# A nanobody against a bacterial anti-sigma factor antagonist

A proline, its ring locked onto its own backbone, sits between a phenylalanine and a leucine in a loop of this bacterial anti-sigma factor antagonist. Charged residues dot the helices and strand nearby.

Target sequence: MSFTLDRAEDVLTVAVDGQLIVTNRQEFKQAILDAADQGVRIVIVDFTHTGYIDSSGLGALVSLSRRLRDVNGDLRLVGLNDDLRTLFELTRLDALFPLFASRADALASR

Starting nanobody (VHH): QVQLQESGGGLVQPGSSLRLSCAASGFPFDIQFMAWVRQAPGKGPEWVSSIRGDGGRTWYATSVKGRFSISRDNPSKTLYLQMNSLRPEDSAVYYCARNSWWSSPDAKKYRGQGTQVTVSS

Co-folded model of the target and the binder:
């Protein structure tokens, strides 16, 4: 599995190793939805070791953000590299997500 | 193009309040996550607070929670930071930023010029 999950209380941290793409985005999405059903409300997705996200991966992030808002939770993104930050800016996805520089910053708002 | 201009800083005594403002232009302000970050001399930048584009959700660093309040007025494209119970450790240049890109080498393209807040007796 290219995802590492770590849960503490109502917070789930998901580290994406390598890429988030059409072949793995459903597994990623389902793991987060299952955790939300079990009471997780804050999901931190750590892209520190992620080199690539395709359009299916971006769609999964948008879908998950909406699903978490429905239960008064949120999806927080951490660690986008320069190429991915540029992709988010060009597509205006940087306007849709609370983006943080580090896990520590993302956790500080509990 | 994109412009962010902070104002409202000053020299105040401990326990005082200040309200910072940030005038924004050149981007769709009402859908943009916005943030306040601060930088004290000799320290790296520190995230302070963030707010969702519709104003419906806010986030605060532990060091300011309960004392600072972020808000926005989308019609006037203005972001605010109400700072109450100011302490000397809050002294810093405060920046208005589009989201939280502030830790990257090119962070200046996401923030304004800053406004100085100095808290001392």
């Amino acid at each position: 599995m290219s995802f590492t999950l770590d849960r503490a209380e109502d917070v789930l941290t998901v580290a994406v190793d390598g890429q988030l793409i059409v072949t793995n985005r459903q597994e990623f999405k389902q793991a987060i939805l299952d955790a939300a059903d079990q009471g997780v409300r804050i999901v931190i997705v750590d892209f520190t070791h992620t080199g690539y996200i395709d359009s299916s991966g971006l769609g999964a992030l948008v879908s998950l953000s909406r699903r978490l808002r429905d239960v008064n939770g949120d999806l927080r993104l951490v660690g986008l590299n320069d190429d991915l930050r540029t992709l988010f800016e060009l597509t205006r996805l940087d306007a849709l997500f609370p983006l943080f520089a580090s896990r520590a910053d993302a956790l500080a708002s509990r | 193009q994109v412009q962010l201009q902070e104002s409202g800083g000053g020299l105040v005594q401990p326990g005082s309040s200040l309200r910072l403002s940030c005038a924004a232009s050149g981007f769709p302000f009402d859908i943009q996550f916005m943030a306040w970050v601060r930088q004290a001399p000799g320290k790296g930048p520190e995230w302070v607070s963030s707010i969702r584009g519709d104003g419906g959700r806010t986030w605060y660093a532990t060091s300011v929670k309960g004392r600072f309040s972020i808000s926005r007025d989308n019609p006037s494209k203005t972001l605010y930071l109400q700072m109450n119970s100011l302490r000397p450790e809050d002294s810093a240049v405060y920046y208005c930023a589009r989201n939280s890109w502030w830790s990257s080498p090119d962070a200046k393209k996401y923030r304004g010029q800053g406004t100085q807040v100095t808290v001392s007796s």

All structures and shifts in binding here come from computation, not from measurement. Residues are numbered sequentially along each chain, with no antibody numbering scheme. Each round makes one or more swaps in the incumbent, the best binder design so far, and is judged against it.

## The CDR2 side

Round 1. What does R57→S do in CDR2? The starting design cannot be placed reliably on the target, so the arginine's contacts are unknown.

Result: The variant is a better predicted binder and becomes the incumbent. The serine makes no lasting contact with the target, so the gain may come from removing a long, positively charged side chain.

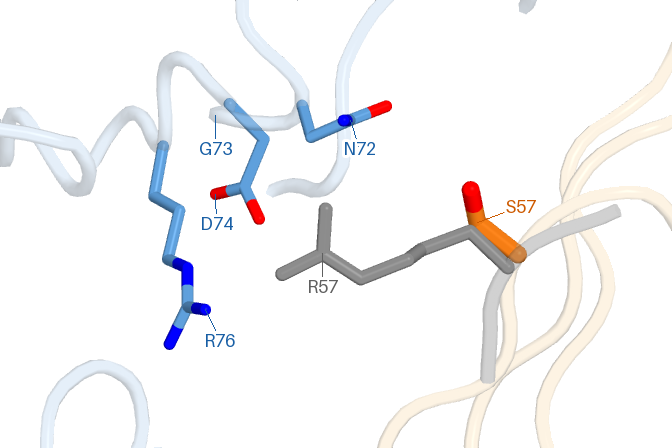
R57→S near target N72, G73, D74 and R76, with the old side chain in gray, the new one in orange and target residues in blue. Here and below, any dashes link polar atoms that lie close in one sampled model; the text goes by what most predictions agree on, which may be fewer bonds.

Round 2. Binder W59, in CDR2, rests against target P98. What follows from W59→G?

Result: Predicted binding is far weaker, and the swap is dropped. No dependable pose emerges. Glycine has no side chain, so the loss of a ring to cover the proline is a likely cause.

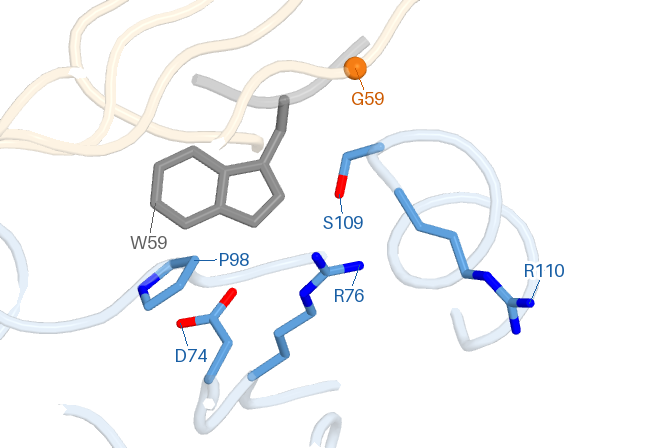
W59→G beside target D74, R76, P98, S109 and R110.

## CDR3 and the target's backbone

Round 3. In CDR3, binder N99 hydrogen-bonds to the backbone of target D94, F97 and L99 and leans on that leucine. How does N99→L fare?

Result: It underperforms in silico, with no clear docking position, and the asparagine stays. Leucine is similar in size but lacks the amide, so it probably leaves those backbone groups without a partner.

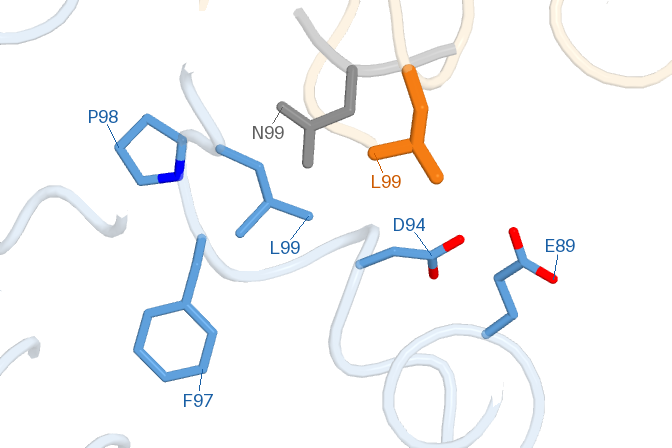
N99→L with target E89, D94, F97, P98 and L99.

Round 4. What about W101→M + S104→R, both in CDR3? The tryptophan only grazes target L99 and F100, and the serine has no regular partner.

Result: The pair is predicted to impair binding and is set aside. The variant's placement is uncertain, and the sparse original contacts do not explain the decline.

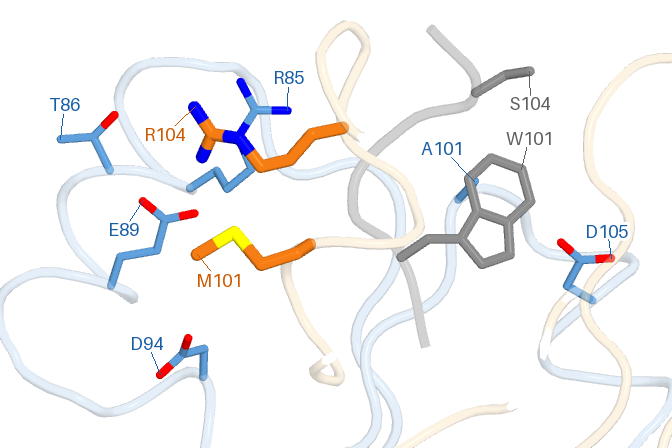
W101→M + S104→R laid onto the incumbent's pose, with target R85, T86, E89, D94, A101 and D105.

Round 5. How does W59→H + N99→W compare? The CDR2 tryptophan lies on target P98, while the CDR3 asparagine bonds to the backbone of target D94, F97 and L99.

Result: This is a much poorer predicted binder, and the incumbent stands. No convincing complex forms. Histidine offers a smaller ring, and tryptophan is probably too bulky for the asparagine's place, but their effects cannot be separated.

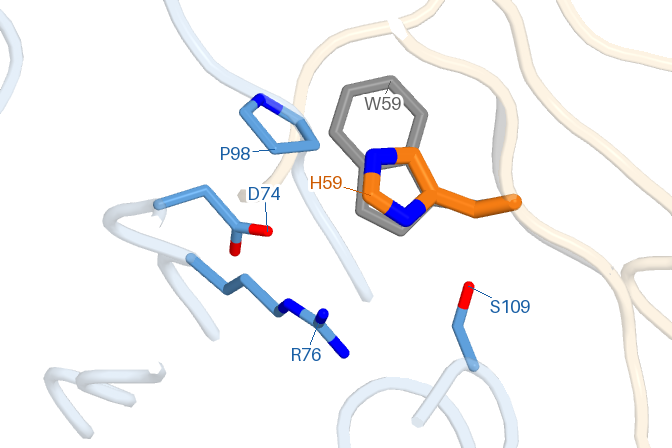
W59→H superimposed on the incumbent's pose, near target D74, R76, P98 and S109.

## CDR1 and the surface around target P98

Round 6. Binder F33, in CDR1, lies across target A95, L96, F97 and P98. What happens with F33→L?

Result: Predicted binding is stronger, and the swap joins R57→S in the incumbent. The leucine still touches target P98, and its backbone now hydrogen-bonds to that of target A95. Binder R52 settles against target R69 and binder D54 forms a salt bridge with it, while binder Y110 loses a hydrogen bond to target R85. The smaller side chain may let the two backbones draw closer.

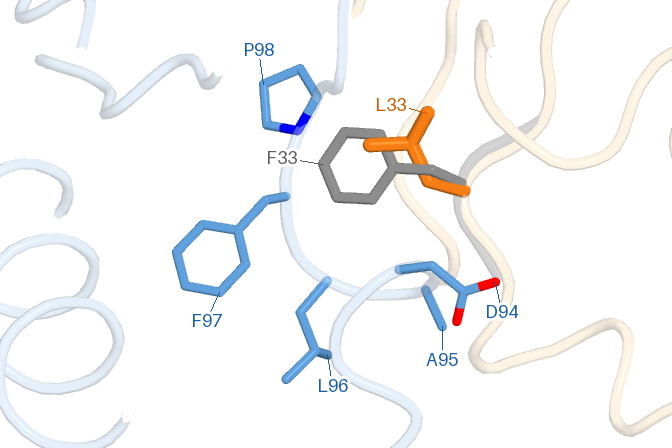
F33→L against target D94, A95, L96, F97 and P98.

Round 7. What is the effect of N99→G? This CDR3 asparagine still contacts target L99 and bonds to the backbone of target D94, F97 and L99.

Result: The variant underperforms badly in silico and is discarded. Glycine merely brushes target D94, the nanobody shifts, and binder Q32 comes off target A95. As with leucine here, the missing amide is the likely problem, suggesting that it helps position the binder.

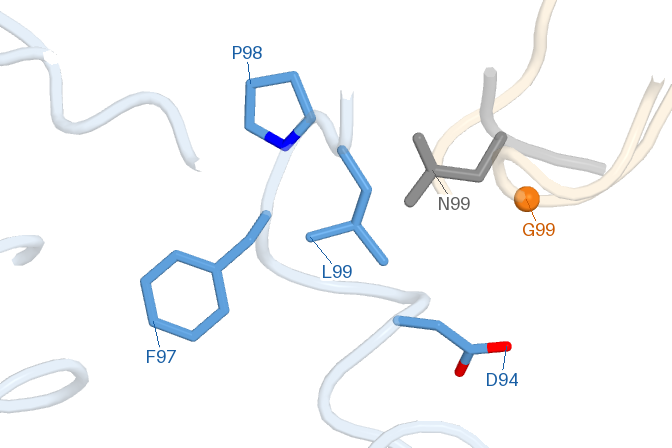
N99→G facing target D94, F97, P98 and L99.

Round 8. Binder I31, in CDR1, skims target A95. Binder W59 now hydrogen-bonds to target D74 and lies against target D74, P98 and S109. What does I31→W + W59→K bring?

Result: Predicted binding is much weaker, with no settled pose, so neither swap is kept. Replacing a flat ring with flexible lysine could be costly, in line with round 2, though added bulk in CDR1 may also contribute.

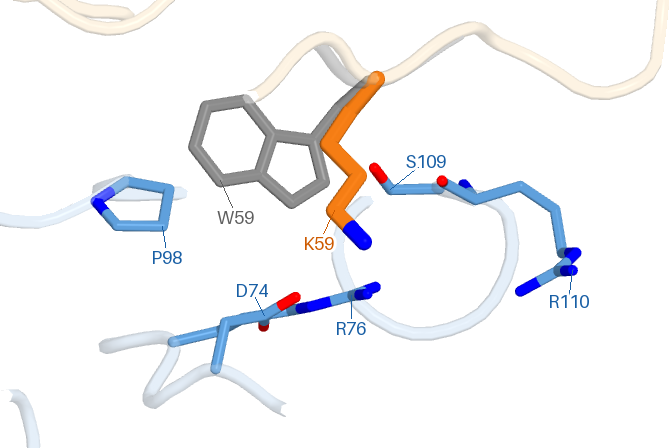
W59→K placed on the incumbent's pose, with target D74, R76, P98, S109 and R110.

## CDR3 and the helix bearing target R85

Round 9. In CDR3, binder W101 now presses on target R85 and L99, while binder W102 just reaches target D105. How does W101→V + W102→I turn out?

Result: It is predicted to impair binding severely, and both tryptophans stay. The variant has no trustworthy pose. Smaller, branched side chains may cover too little surface or reshape the loop, and neither swap can be singled out.

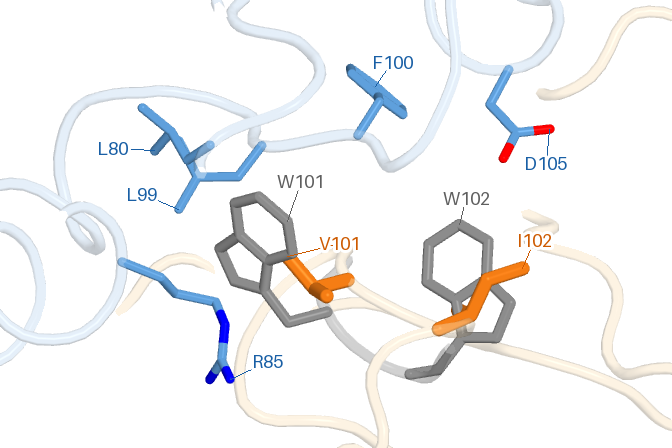
W101→V + W102→I near target L80, R85, L99, F100 and D105.

Round 10. Binder S103, in CDR3, makes only glancing contact with target A101. What comes of S103→Y?

Result: Predicted binding is essentially unchanged, and the incumbent remains. The tyrosine spreads over target R85, L99, F100 and A101, and binder L33 gains contact with target F97. The contacts alone do not explain why this extra packing brings no benefit.

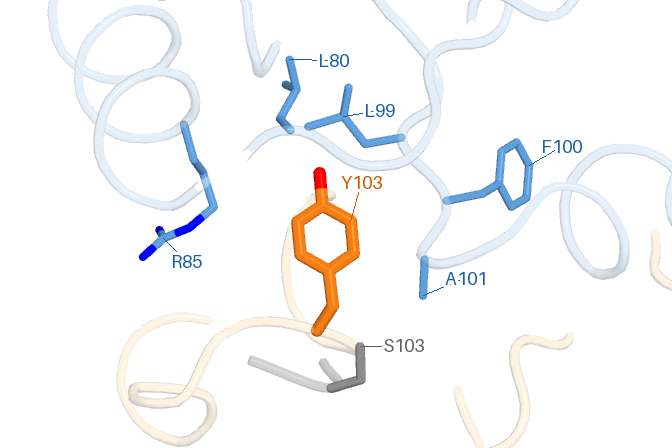
S103→Y among target L80, R85, L99, F100 and A101.

Round 11. What does L33→F + Y110→W do? The CDR1 leucine touches target P98 and shares a backbone hydrogen bond with target A95. The CDR3 tyrosine rests on target E89 and hydrogen-bonds to it.

Result: The variant is a far poorer predicted binder and is dropped. Phenylalanine again spans target A95 to P98, and tryptophan touches target E89, but neither keeps its predecessor's hydrogen bond. The salt bridge from binder D54 to target R69 also disappears. Undoing round 6 probably explains part of the loss, and the tryptophan may add to it.

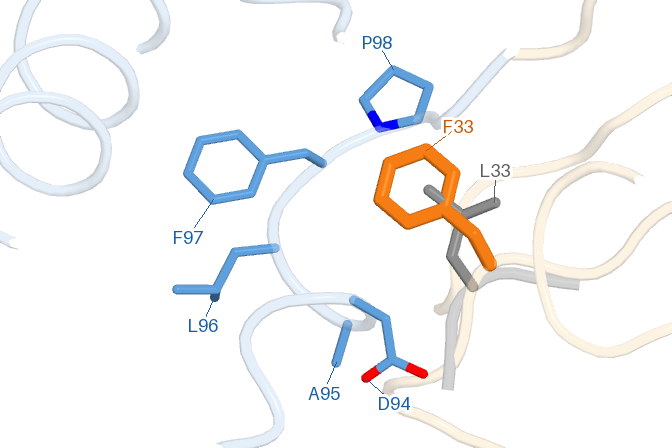
L33→F alongside target D94, A95, L96, F97 and P98.

Round 12. Binder N99 bonds to the backbone of target D94, F97 and L99, and binder W101 sits against target R85 and L99. How does CDR3 respond to N99→L + W101→Q?

Result: The pair underperforms by a wide margin in silico and is not carried forward. Its position on the target is unresolved. The leucine swap was unfavorable alone in round 3, and losing an aromatic ring nearby may compound the damage.

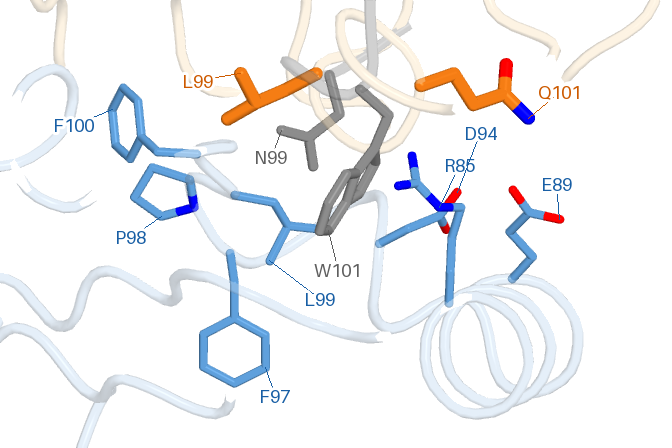
N99→L + W101→Q overlaid on the incumbent's pose, with target R85, E89, D94, F97, P98, L99 and F100.

## Target R69 and the nearby backbone

Round 13. In CDR2, binder R52 lies against target R69 despite their like charges and hydrogen-bonds to the backbone of target L96. Binder D54 forms a salt bridge with that same target arginine. What follows from R52→Y + D54→T?

Result: Predicted binding is far weaker, and the incumbent holds. No reliable pose is found. Any relief from charge repulsion seems to be outweighed, perhaps by loss of the salt bridge, the backbone bond or both.

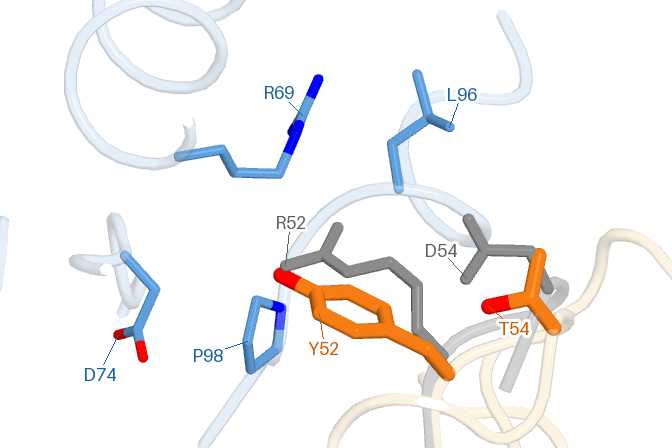
R52→Y + D54→T near target R69, D74, L96 and P98.

Round 14. How does L33→D + S100→T fare? The CDR1 leucine meets target P98 and the backbone of target A95, while the CDR3 serine hydrogen-bonds to the backbone of target L99.

Result: This much poorer predicted binder lacks a clear pose and is rejected. Aspartate would put a charge against a nonpolar patch, and threonine's extra methyl might crowd the target backbone. Either could be responsible.

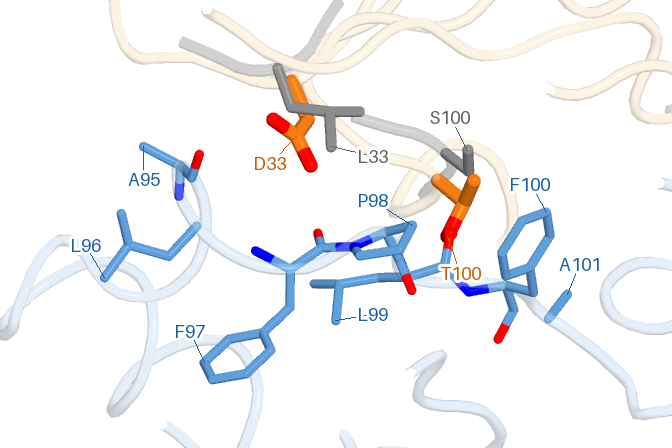
L33→D + S100→T along the target stretch from A95 to A101.

Round 15. What happens with D54→Q, at the CDR2 aspartate that pairs with target R69?

Result: The swap is predicted to impair binding, so the aspartate stays. Glutamine finds no stable partner, although binder S104 gains a hydrogen bond to target R85. The negative charge probably helps in this design, where binder R52 and target R69 lie close together.

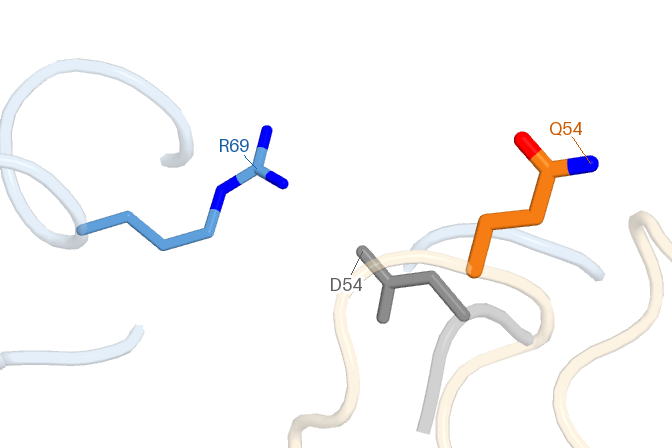
D54→Q beside target R69.

## Across the CDR loops

Round 16. In CDR3, binder S104 lightly touches target R85, and binder Y110 both contacts and hydrogen-bonds to target E89. What is the effect of S104→Y + Y110→I?

Result: The variant underperforms in silico and is set aside. The new tyrosine bonds to the backbone of target L80 and F100 and nestles against them and target R85 and A101. Binder S100, S103 and D106 also gain contacts, with target F100, A101 and R85 respectively. The isoleucine, however, holds on to nothing, and losing its position's link to target E89 may outweigh these gains.

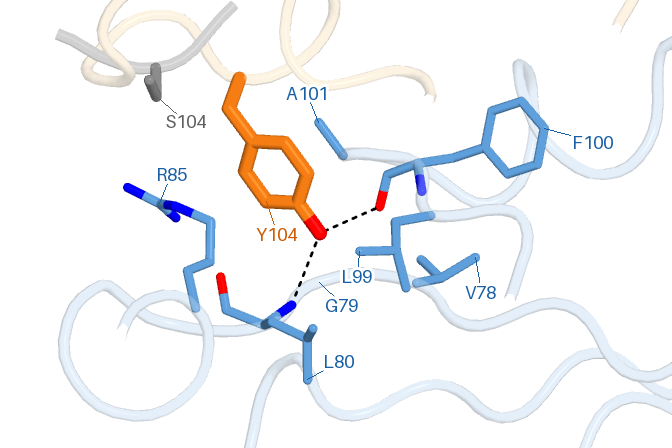
S104→Y with target V78, G79, L80, R85, L99, F100 and A101.

Round 17. Binder Q32, in CDR1, rests on target A95. How does Q32→K compare?

Result: Predicted binding is much weaker, and the glutamine is retained. The variant cannot be docked with any certainty. A positive charge may be poorly tolerated here, though the contact with alanine hardly explains so large a loss.

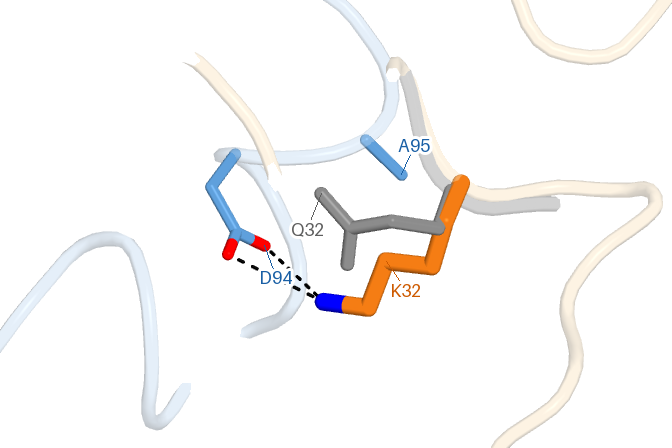
Q32→K next to target D94 and A95.

Round 18. What does W59→Y + S100→N do? The CDR2 tryptophan hydrogen-bonds to target D74 and lies against target D74, P98 and S109. The CDR3 serine bonds to the backbone of target L99.

Result: The variant far outperforms the incumbent in silico and replaces it. Tyrosine keeps the tryptophan's contacts and adds target R76 and F100. Asparagine retains the bond to target L99, packs against that residue, and bonds through its own backbone to target R85.

Elsewhere, binder Q32 bonds to the backbone of target D94, binder W47 meets target D105, and binder R52 forms a salt bridge with target D74. Binder D54 loses its bridge to target R69, binder W101 its packing on target L99, and binder Y110 its hydrogen bond to target E89. A slimmer ring and an added amide may together allow a closer fit, but neither swap was tested alone.

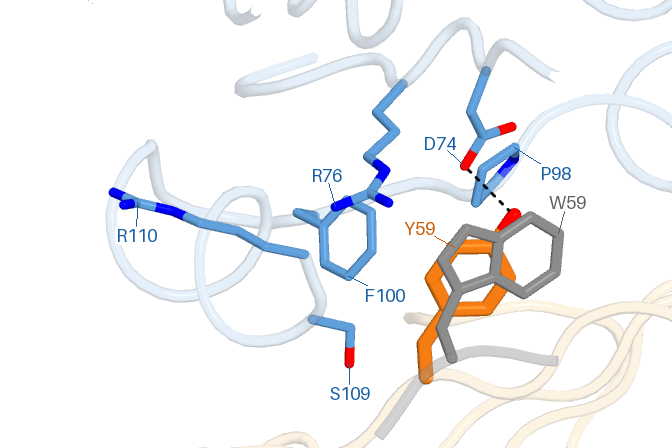
W59→Y among target D74, R76, P98, F100, S109 and R110.

## The whole interface

The best design overall carries F33→L + R57→S + W59→Y + S100→N. It is a far better predicted binder than the starting nanobody, and its interface is modelled with confidence.

Final sequence: QVQLQESGGGLVQPGSSLRLSCAASGFPFDIQLMAWVRQAPGKGPEWVSSIRGDGGSTYYATSVKGRFSISRDNPSKTLYLQMNSLRPEDSAVYYCARNNWWSSPDAKKYRGQGTQVTVSS

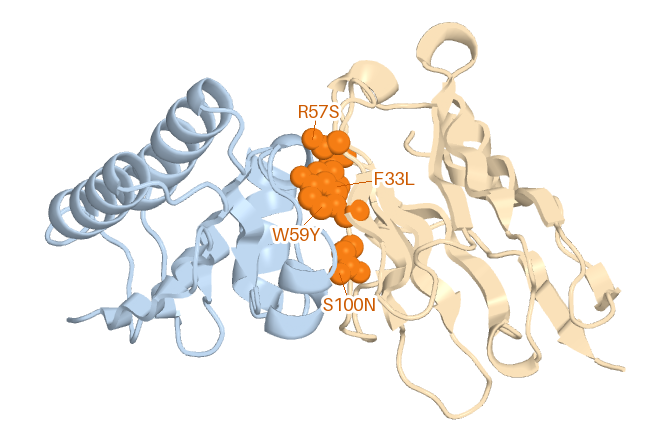
The final complex, with the target in pale blue, the binder in pale orange and the side chains that differ from the start as orange spheres.

The predictions favor a binder that hydrogen-bonds to the target's backbone from D94 to L99 while covering target P98. That means asparagine at binder position 99, leucine in preference to phenylalanine at 33, and glutamine rather than lysine at 32. Binder position 59 suits a large aromatic ring that can also hydrogen-bond to target D74, with the best result coming from tyrosine there together with asparagine at binder position 100.

Around this core, the modelled complex pairs binder R52 with target D74, and binder R98 and K109 with target E89, though the latter two were never varied. Binder W102 covers the target loops around L80 and F100, and binder Y110 lies on target R85 and E89. Every variant that replaced binder R52, W101, W102 or Y110 had weaker predicted binding, although each carried a second swap.

The predictions argue against arginine at binder position 57, removing the ring at 59, or giving up the amide at 99. They also give no reason to add bulk simply for more contact: tyrosine at binder position 103 touches more of the target without improving predicted binding.